The surface this binder covers combines a largely nonpolar patch, a polar loop and several positively charged side chains. It belongs to a 4-oxalocrotonate tautomerase-like domain-containing protein from Actinomycetota, and the binder is a helical miniprotein of 65 residues.

Target sequence: MPMIRLTAPAGSLTEEGRHGVQRELAAVLLRWEGAPDTAFFRGQAWSYLVELPEGAQVTAEDEEPRFLVEVTVPQSALSQRRKSGLVEEVTRAVLGAAGLGAEGALRVWVLVHEQPDGTWGAGGSVVRYADLVALAKEQRADA

Starting binder sequence: SIEEEYQATLWEARVLLGELKKNGASPETIARVEQAMEALDDGPPEARRRAYDFLRRLIDYAASQ

In silico complex, binder last:
Amino acid sequence: MPMIRLTAPAGSLTEEGRHGVQRELAAVLLRWEGAPDTAFFRGQAWSYLVELPEGAQVTAEDEEPRFLVEVTVPQSALSQRRKSGLVEEVTRAVLGAAGLGAEGALRVWVLVHEQPDGTWGAGGSVVRYADLVALAKEQRADA
Amino acid sequence: SIEEEYQATLWEARVLLGELKKNGASPETIARVEQAMEALDDGPPEARRRAYDFLRRLIDYAASQ
Repeated sequence: MPMIRLTAPAGSLTEEGRHGVQRELAAVLLRWEGAPDTAFFRGQAWSYLVELPEGAQVTAEDEEPRFLVEVTVPQSALSQRRKSGLVEEVTRAVLGAAGLGAEGALRVWVLVHEQPDGTWGAGGSVVRYADLVALAKEQRADA
Repeated sequence: SIEEEYQATLWEARVLLGELKKNGASPETIARVEQAMEALDDGPPEARRRAYDFLRRLIDYAASQ
């Protein structure tokens, strides 16, 4: 039950990158979480692209493009090792979507937010991490 | 697959670790569980198998209470 959001300035992504990056980021995130690869769990990995209008993003120094990725996962869902791997792979995906090489890596920030247990509402109910584990166990057993 | 079983055990172990911390388990017990989770997550095959066996027994014991 993760979420990933890419905020990018308009025109900063290639045509192909703009059409594919959300799906790629959702898949990357689901894989690093180690969730079952089922239709249900794939559907619970949400990915957003937010494109900003001209002039809506700057730095204190320049107006060069910057890419912000925000990942939200349940508390304790990712070890530090997994956060590191996720950050690296998400950065590569964004650079690819922007048509940038490794030299552009500093233009990409990846923030990992951990949602405290008991604070994630879905379908009108609070879903706790233990509830997700129980659902995953059922789907692995049915496979 | 063995990899699917390892992922399942890691997910269940995170619940167990949360309960141990909430219930005031000793620092030694918490550290052993954390070390086993790390070994299962990113260890050589033999270390992964030993960590899996340890965590599986502990999870199953806790579930039987």

The binder's first helix lies across target residues Gly34, Tyr129 and Val133, with the target's Lys137 and Arg140 alongside. Its second helix and the following loop meet target residues Ser79, Arg81 and Arg82. All structures and binding outcomes here come from computation, and none has been measured. Each design is compared with the parent sequence, meaning the best one so far.

## Aspartate 60 to glutamate

Does it matter if binder aspartate 60, on the third helix with no lasting target contact, becomes glutamate? Predicted binding is essentially unchanged. The longer acid makes no stable contact either, and the parent sequence stays.

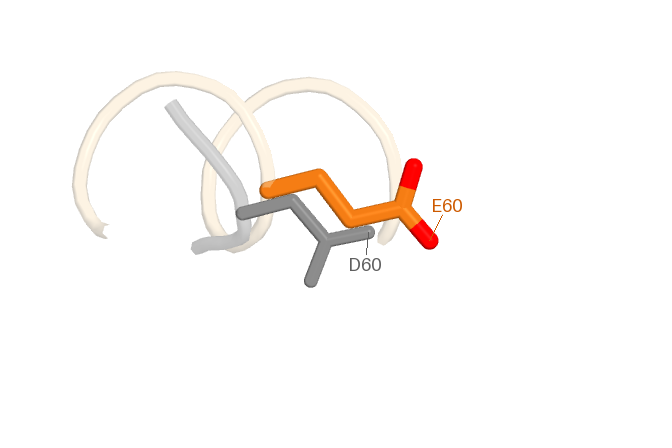
Aspartate 60 to glutamate, with the old side chain gray and the new one orange; target residues, blue in these close-ups, are too distant to appear here. Dashes in these pictures mark polar contacts in a single prediction; the discussion ignores those that don't recur across predictions.

## Aspartate 41 to asparagine

Binder Asp41, on the second helix, hydrogen-bonds to target Ser79 and forms salt bridges with Arg81 and Arg82. What happens when it becomes asparagine? The modelled interaction gets much weaker, with no reliable placement of the binder, and the replacement is dropped. Asparagine is similar in shape but neutral, which suggests that the arginines need a negative partner.

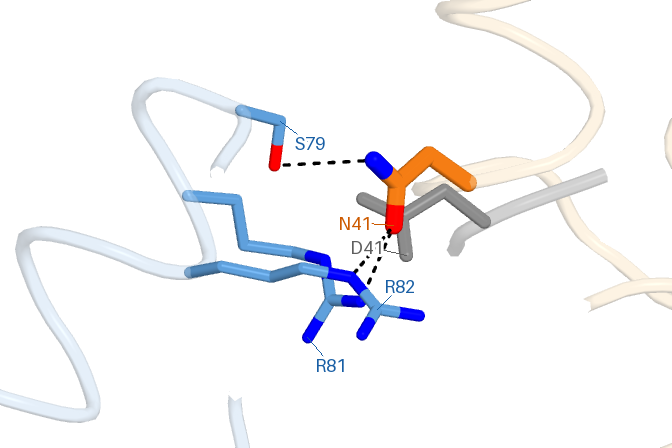
Aspartate 41 to asparagine, beside target Ser79, Arg81 and Arg82.

## Positions 8, 12 and 41

What comes of changing alanine 8 to leucine, glutamate 12 to serine and aspartate 41 to alanine? On the first helix, binder Ala8 rests against target Arg140, while Glu12 touches target Val133 and pairs with Lys137.

The combination is predicted to be severely damaging, yields no dependable complex and is discarded. Losing acids that face positive charges is a plausible cause, though the individual effects cannot be separated.

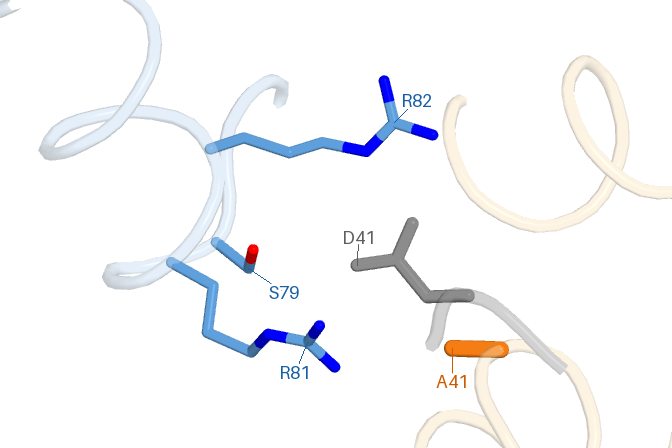
Aspartate 41 to alanine, with target Ser79, Arg81 and Arg82.

## Tryptophan 11 to aspartate

Binder Trp11 spreads from the first helix over target Glu33, Gly34, Ala35, Phe41, Leu132, Val133 and Ala136, hydrogen-bonding to the backbone of Glu33 and Gly34. How does aspartate fare in its place? Predicted binding is weaker, so tryptophan stays. Asp11 touches target Val133 and forms a salt bridge with Arg140, which apparently cannot make up for the ring's broad coverage.

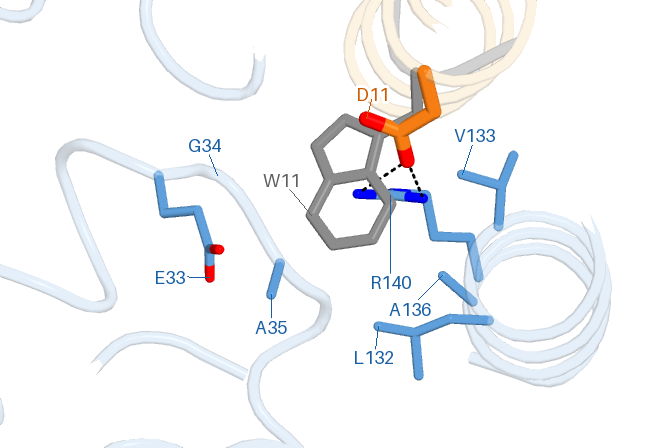
Tryptophan 11 to aspartate, among target residues including Gly34, Val133 and Arg140.

## Positions 10, 12 and 42

What about leucine 10 to valine, glutamate 12 to lysine and aspartate 42 to alanine? Binder Leu10 grazes target Arg82, Glu12 pairs with target Lys137, and the loop residue Asp42 pairs with target Arg81.

This design is computed to be highly unfavorable and is set aside, with no convincing bound arrangement. Removing both acids and placing a positive charge near target Lys137 probably spoils the charge match.

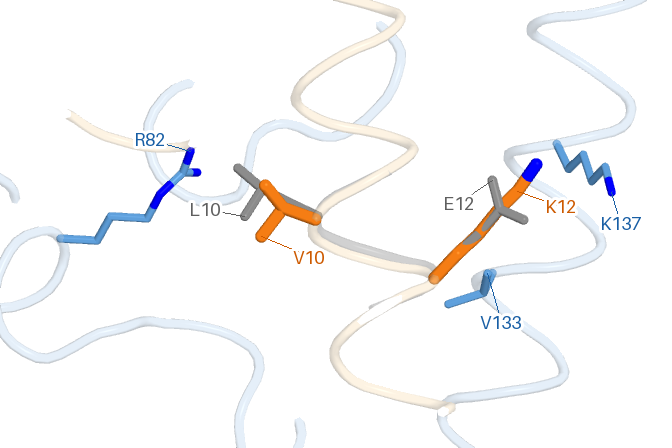
Glutamate 12 to lysine and leucine 10 to valine, overlaid on the parent's pose near target Arg82, Val133 and Lys137.

## Positions 11, 14 and 42

How does the binder respond to changing tryptophan 11 to aspartate, arginine 14 to asparagine and aspartate 42 to tyrosine? Its Arg14, on the first helix, hydrogen-bonds to target Tyr129 and the backbone of Ser76 and Ala77. Trp11 covers the nonpolar patch, and Asp42 meets target Arg81.

Predicted binding is far weaker, and the parent sequence stands. No clear binding mode emerges, perhaps because several parts of the interface are disturbed at once.

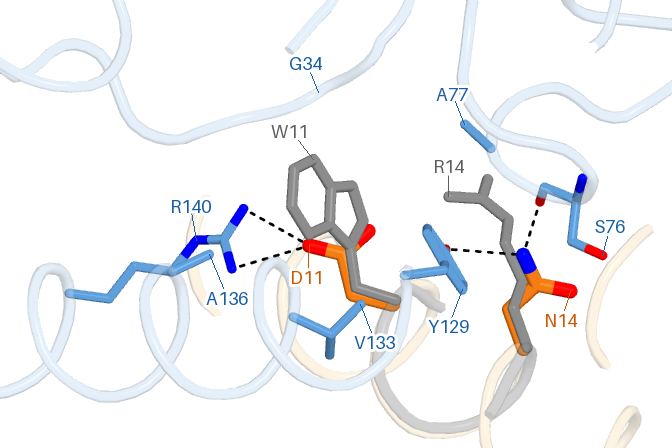
Tryptophan 11 to aspartate and arginine 14 to asparagine, with target residues including Ser76, Tyr129 and Val133.

## Glutamine 7 to glutamate

Binder Gln7, on the first helix, touches target Gly34 and hydrogen-bonds to Arg82. What does glutamate do here? The replacement is computed to be favorable and enters the parent sequence. Glu7 forms a salt bridge with target Arg82, likely adding charge attraction without extra bulk.

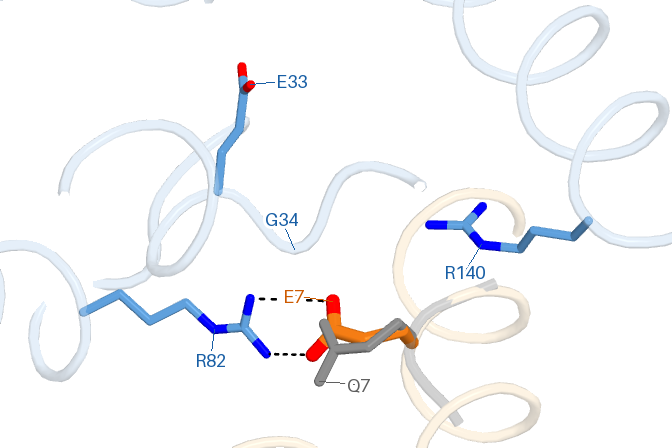
Glutamine 7 to glutamate, near target Glu33, Gly34, Arg82 and Arg140.

## Lysine 22 to glutamate

Does changing lysine 22 to glutamate matter, at a first-helix position with no persistent target contact? The charge reversal is predicted to be tolerated, with no real gain, and is not kept. Glu22 also finds no regular partner.

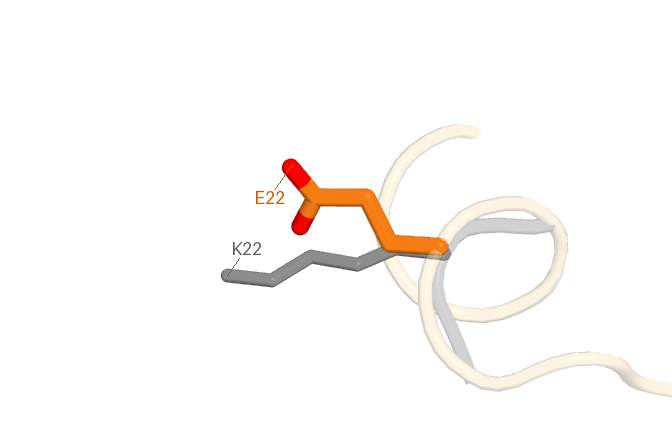
Lysine 22 to glutamate, with no target residue near enough to draw.

## Positions 8, 10 and 41

What follows from alanine 8 to glutamine, leucine 10 to tryptophan and aspartate 41 to threonine? Binder Ala8 touches target Arg140, Leu10 brushes target Arg82, and Asp41 bridges target Arg81 and Arg82.

The modelled interaction gets weaker, so none is retained. Gln8 hydrogen-bonds to target Arg140 and the backbone of Val133 and Lys137, while Trp10 lies against target Leu78 and Ser79. Thr41 keeps a backbone hydrogen bond to target Arg81 but loses the salt bridges, which may outweigh the added contacts.

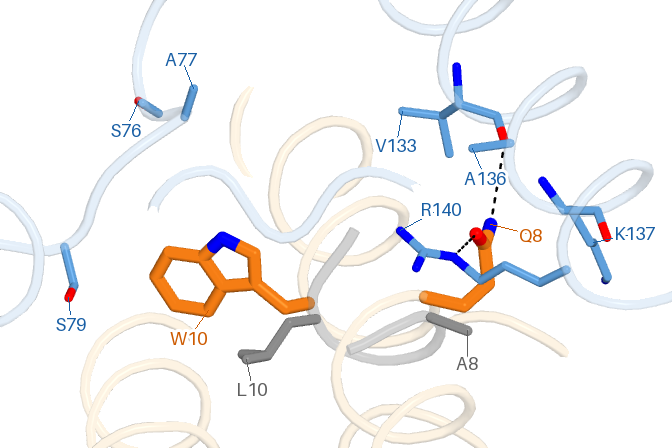
Alanine 8 to glutamine and leucine 10 to tryptophan, with target residues including Ser79, Lys137 and Arg140.

## Arginine 14 to aspartate

Binder Arg14 bonds to the target's loop backbone but sits near the like charge of target Arg82. How does aspartate compare? It is computed to be unfavorable, and arginine remains. Asp14 hydrogen-bonds to target Ser76 and touches Tyr129, but seems too short to reproduce arginine's backbone bonds.

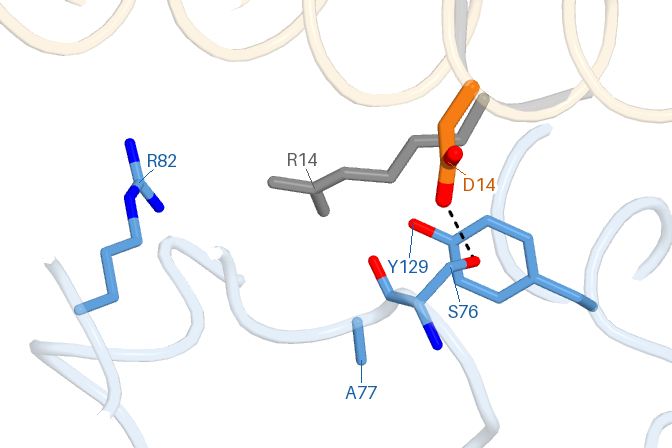
Arginine 14 to aspartate, beside target Ser76, Ala77, Arg82 and Tyr129.

## Aspartate 41 to threonine

What if the only replacement is aspartate 41 to threonine, opposite target Ser79, Arg81 and Arg82? Predicted binding is much weaker, and the design is dropped. Thr41 merely skims target Arg82, again pointing to a need for charge. The milder loss alongside Gln8 and Trp10 suggests that one or both partly compensate.

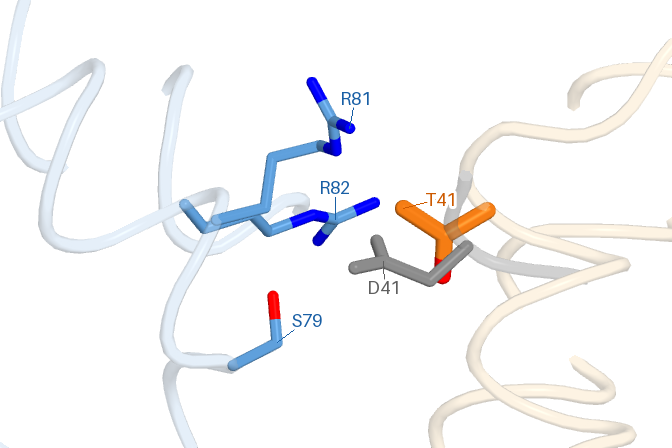
Aspartate 41 to threonine, facing target Ser79, Arg81 and Arg82.

## Tryptophan 11 to leucine

What does changing tryptophan 11 to leucine do on the patch around target Phe41 and Val133? It is predicted to be very damaging and is not adopted. The binder has no well-defined position, suggesting that nonpolar character alone cannot replace the ring's breadth and hydrogen bond.

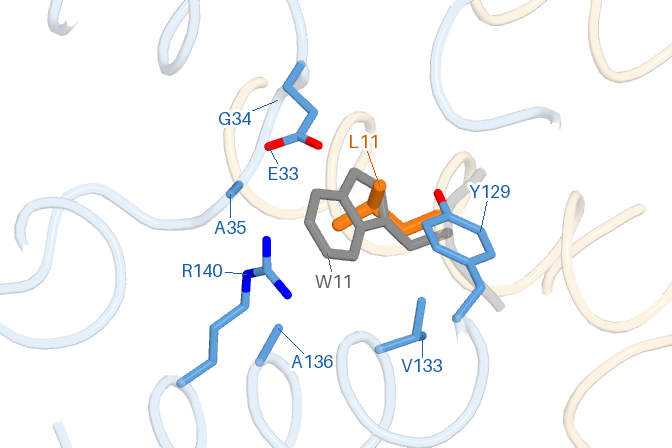
Tryptophan 11 to leucine, with target residues including Glu33, Val133 and Ala136.

## Valine 15 to phenylalanine

Binder Val15, on the first helix, nestles against target Tyr129, Ala130 and Val133. What happens with phenylalanine? The modelled interaction weakens, so valine stays. Phe15 still touches target Tyr129 and Ala130 but loses Val133, so the compact side chain probably fits better.

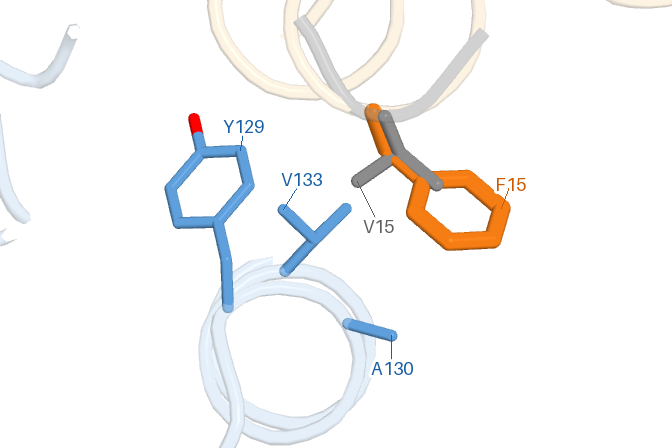
Valine 15 to phenylalanine, against target Tyr129, Ala130 and Val133.

## Aspartate 41 to glutamate

How does changing aspartate 41 to glutamate affect the contact with target Ser79, Arg81 and Arg82? Predicted binding is stronger, and Glu41 joins Glu7 in the parent sequence. It preserves the Ser79 hydrogen bond and the salt bridges while packing against both target arginines. The extra carbon seems to improve reach while keeping the charge.

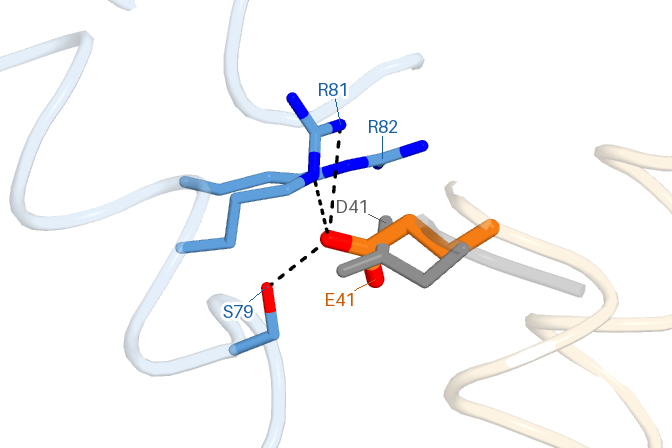
Aspartate 41 to glutamate, with target Ser79, Arg81 and Arg82.

## Lysine 22 to glutamate, with Glu41 present

Binder Lys22 still lacks a stable target contact, so does glutamate behave differently in this parent sequence? The modelled interaction is about the same, and the replacement is left out. Glu22 stays unengaged, and binder Glu12 loses its packing against target Lys137 at no evident cost.

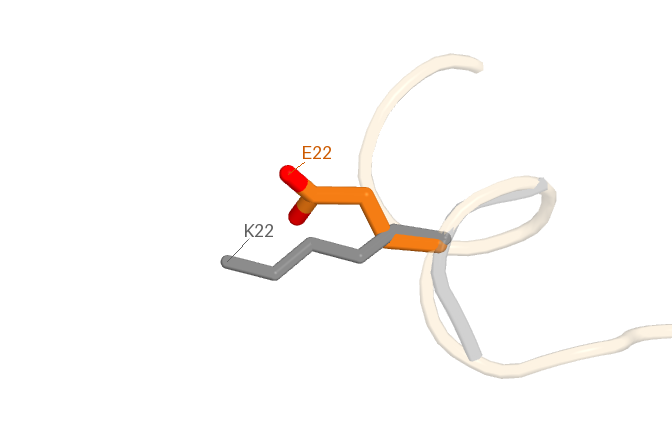
Lysine 22 to glutamate, too far from the target for any of its residues to appear.

## Arginine 14 to methionine

What results from changing arginine 14 to methionine, where the binder hydrogen-bonds to target Ser76, Ala77 and Tyr129? The replacement is computed to be unfavorable and is passed over. Met14 rests on target Ser76 and Tyr129, but the lost hydrogen bonds likely cost more than is gained by easing repulsion from Arg82.

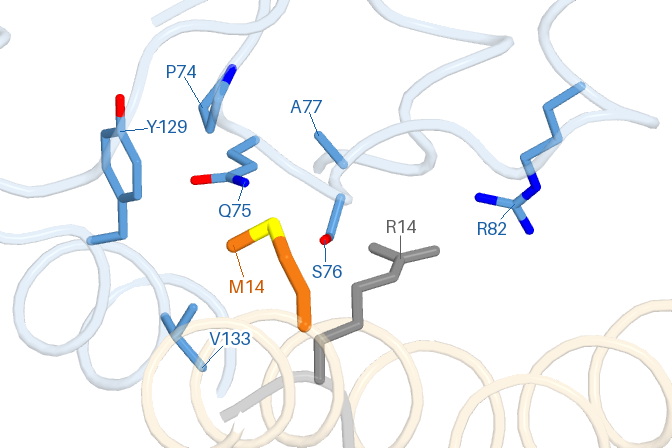
Arginine 14 to methionine, among target residues including Ser76, Ala77, Arg82 and Tyr129.

## Positions 14, 18 and 22

What happens on combining arginine 14 to alanine, glycine 18 to valine and lysine 22 to glutamate? Binder Arg14 bonds to the target's loop and Tyr129, whereas Gly18 and Lys22, further along the same helix, make no sustained contact.

The combination is predicted to be advantageous and becomes the parent sequence. Ala14 touches target Ser76, Val18 rests on target Gln75, and Glu22 just reaches that glutamine. Binder Leu17 and Glu38 also gain contacts with target Ser76 and Ser79, respectively.

Closer packing along the loop may offset the lost hydrogen bonds, and replacing glycine may steady the helix. No single replacement can take the credit, although Glu22 alone makes little difference.

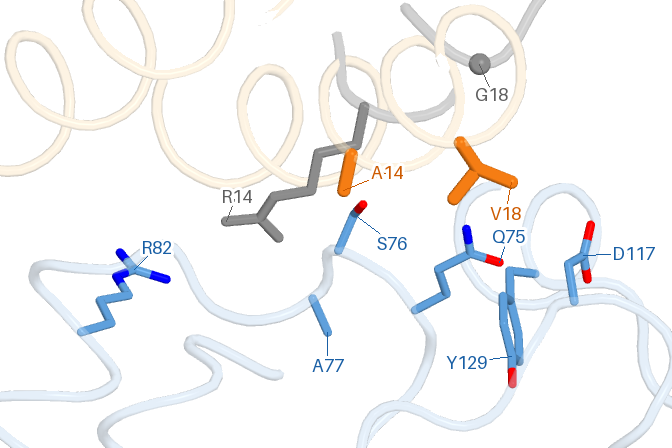
Arginine 14 to alanine and glycine 18 to valine, with target residues including Gln75, Ser76 and Tyr129.

## Positions 11, 18 and 42

What is the effect of tryptophan 11 to aspartate, valine 18 to serine and aspartate 42 to histidine? These binder residues meet the target's nonpolar patch, Gln75 and Arg81, respectively.

The modelled interaction gets far weaker, with no trustworthy complex, and the parent sequence is unchanged. Giving up packing and a salt bridge together is the likely reason.

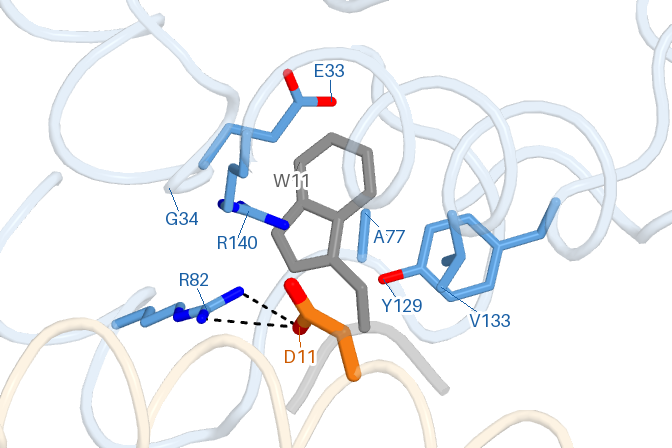
Tryptophan 11 to aspartate, near target residues including Glu33, Gly34, Val133 and Arg140.

## Tryptophan 11 to valine

Binder Trp11 now touches target Arg140 as well as the nonpolar patch. How does valine fare there? It is computed to be strongly unfavorable and is rejected. The binder's placement becomes uncertain, plausibly because valine can neither span the patch nor bond to the backbone of target Glu33.

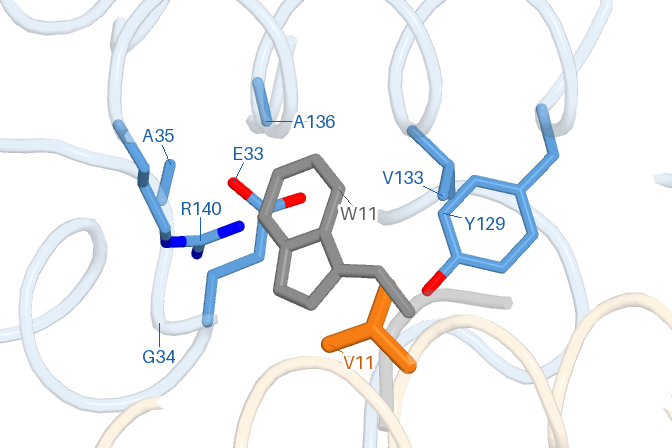
Tryptophan 11 to valine, with target residues including Glu33, Val133 and Ala136.

## What this target wants

The best design carries glutamine 7 to glutamate, arginine 14 to alanine, glycine 18 to valine, lysine 22 to glutamate and aspartate 41 to glutamate. Its predicted binding is much stronger than that of the starting binder, and its interface is modelled with confidence.

Final binder sequence: SIEEEYEATLWEAAVLLVELKENGASPETIARVEQAMEALEDGPPEARRRAYDFLRRLIDYAASQ

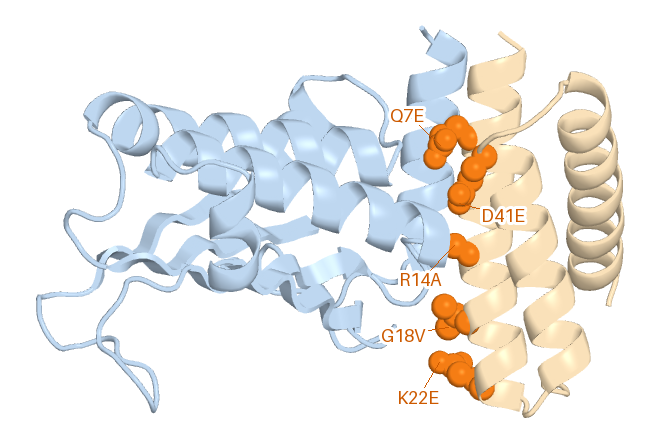
The whole final complex, with the target pale blue, the binder pale orange and the side chains that differ from the start as orange spheres.

The predictions favor tryptophan at binder position 11 to cover the nonpolar patch, and acids facing the target's arginines. Position 41 prefers glutamate to aspartate opposite target Arg81 and Arg82, and position 7 prefers glutamate to glutamine. Binder Glu12 and Asp42 also form salt bridges, although neither is tested alone.

They also favor a compact valine at position 15, and Ala14 with Val18 against the target's loop, a pairing seen only together with Glu22. On their own, the replacements at positions 22 and 60 matter little. The changes the predictions advise against are a neutral residue at 41, a smaller side chain at 11, a bulky ring at 15, and giving up Arg14's hydrogen bonds without added packing from neighboring positions.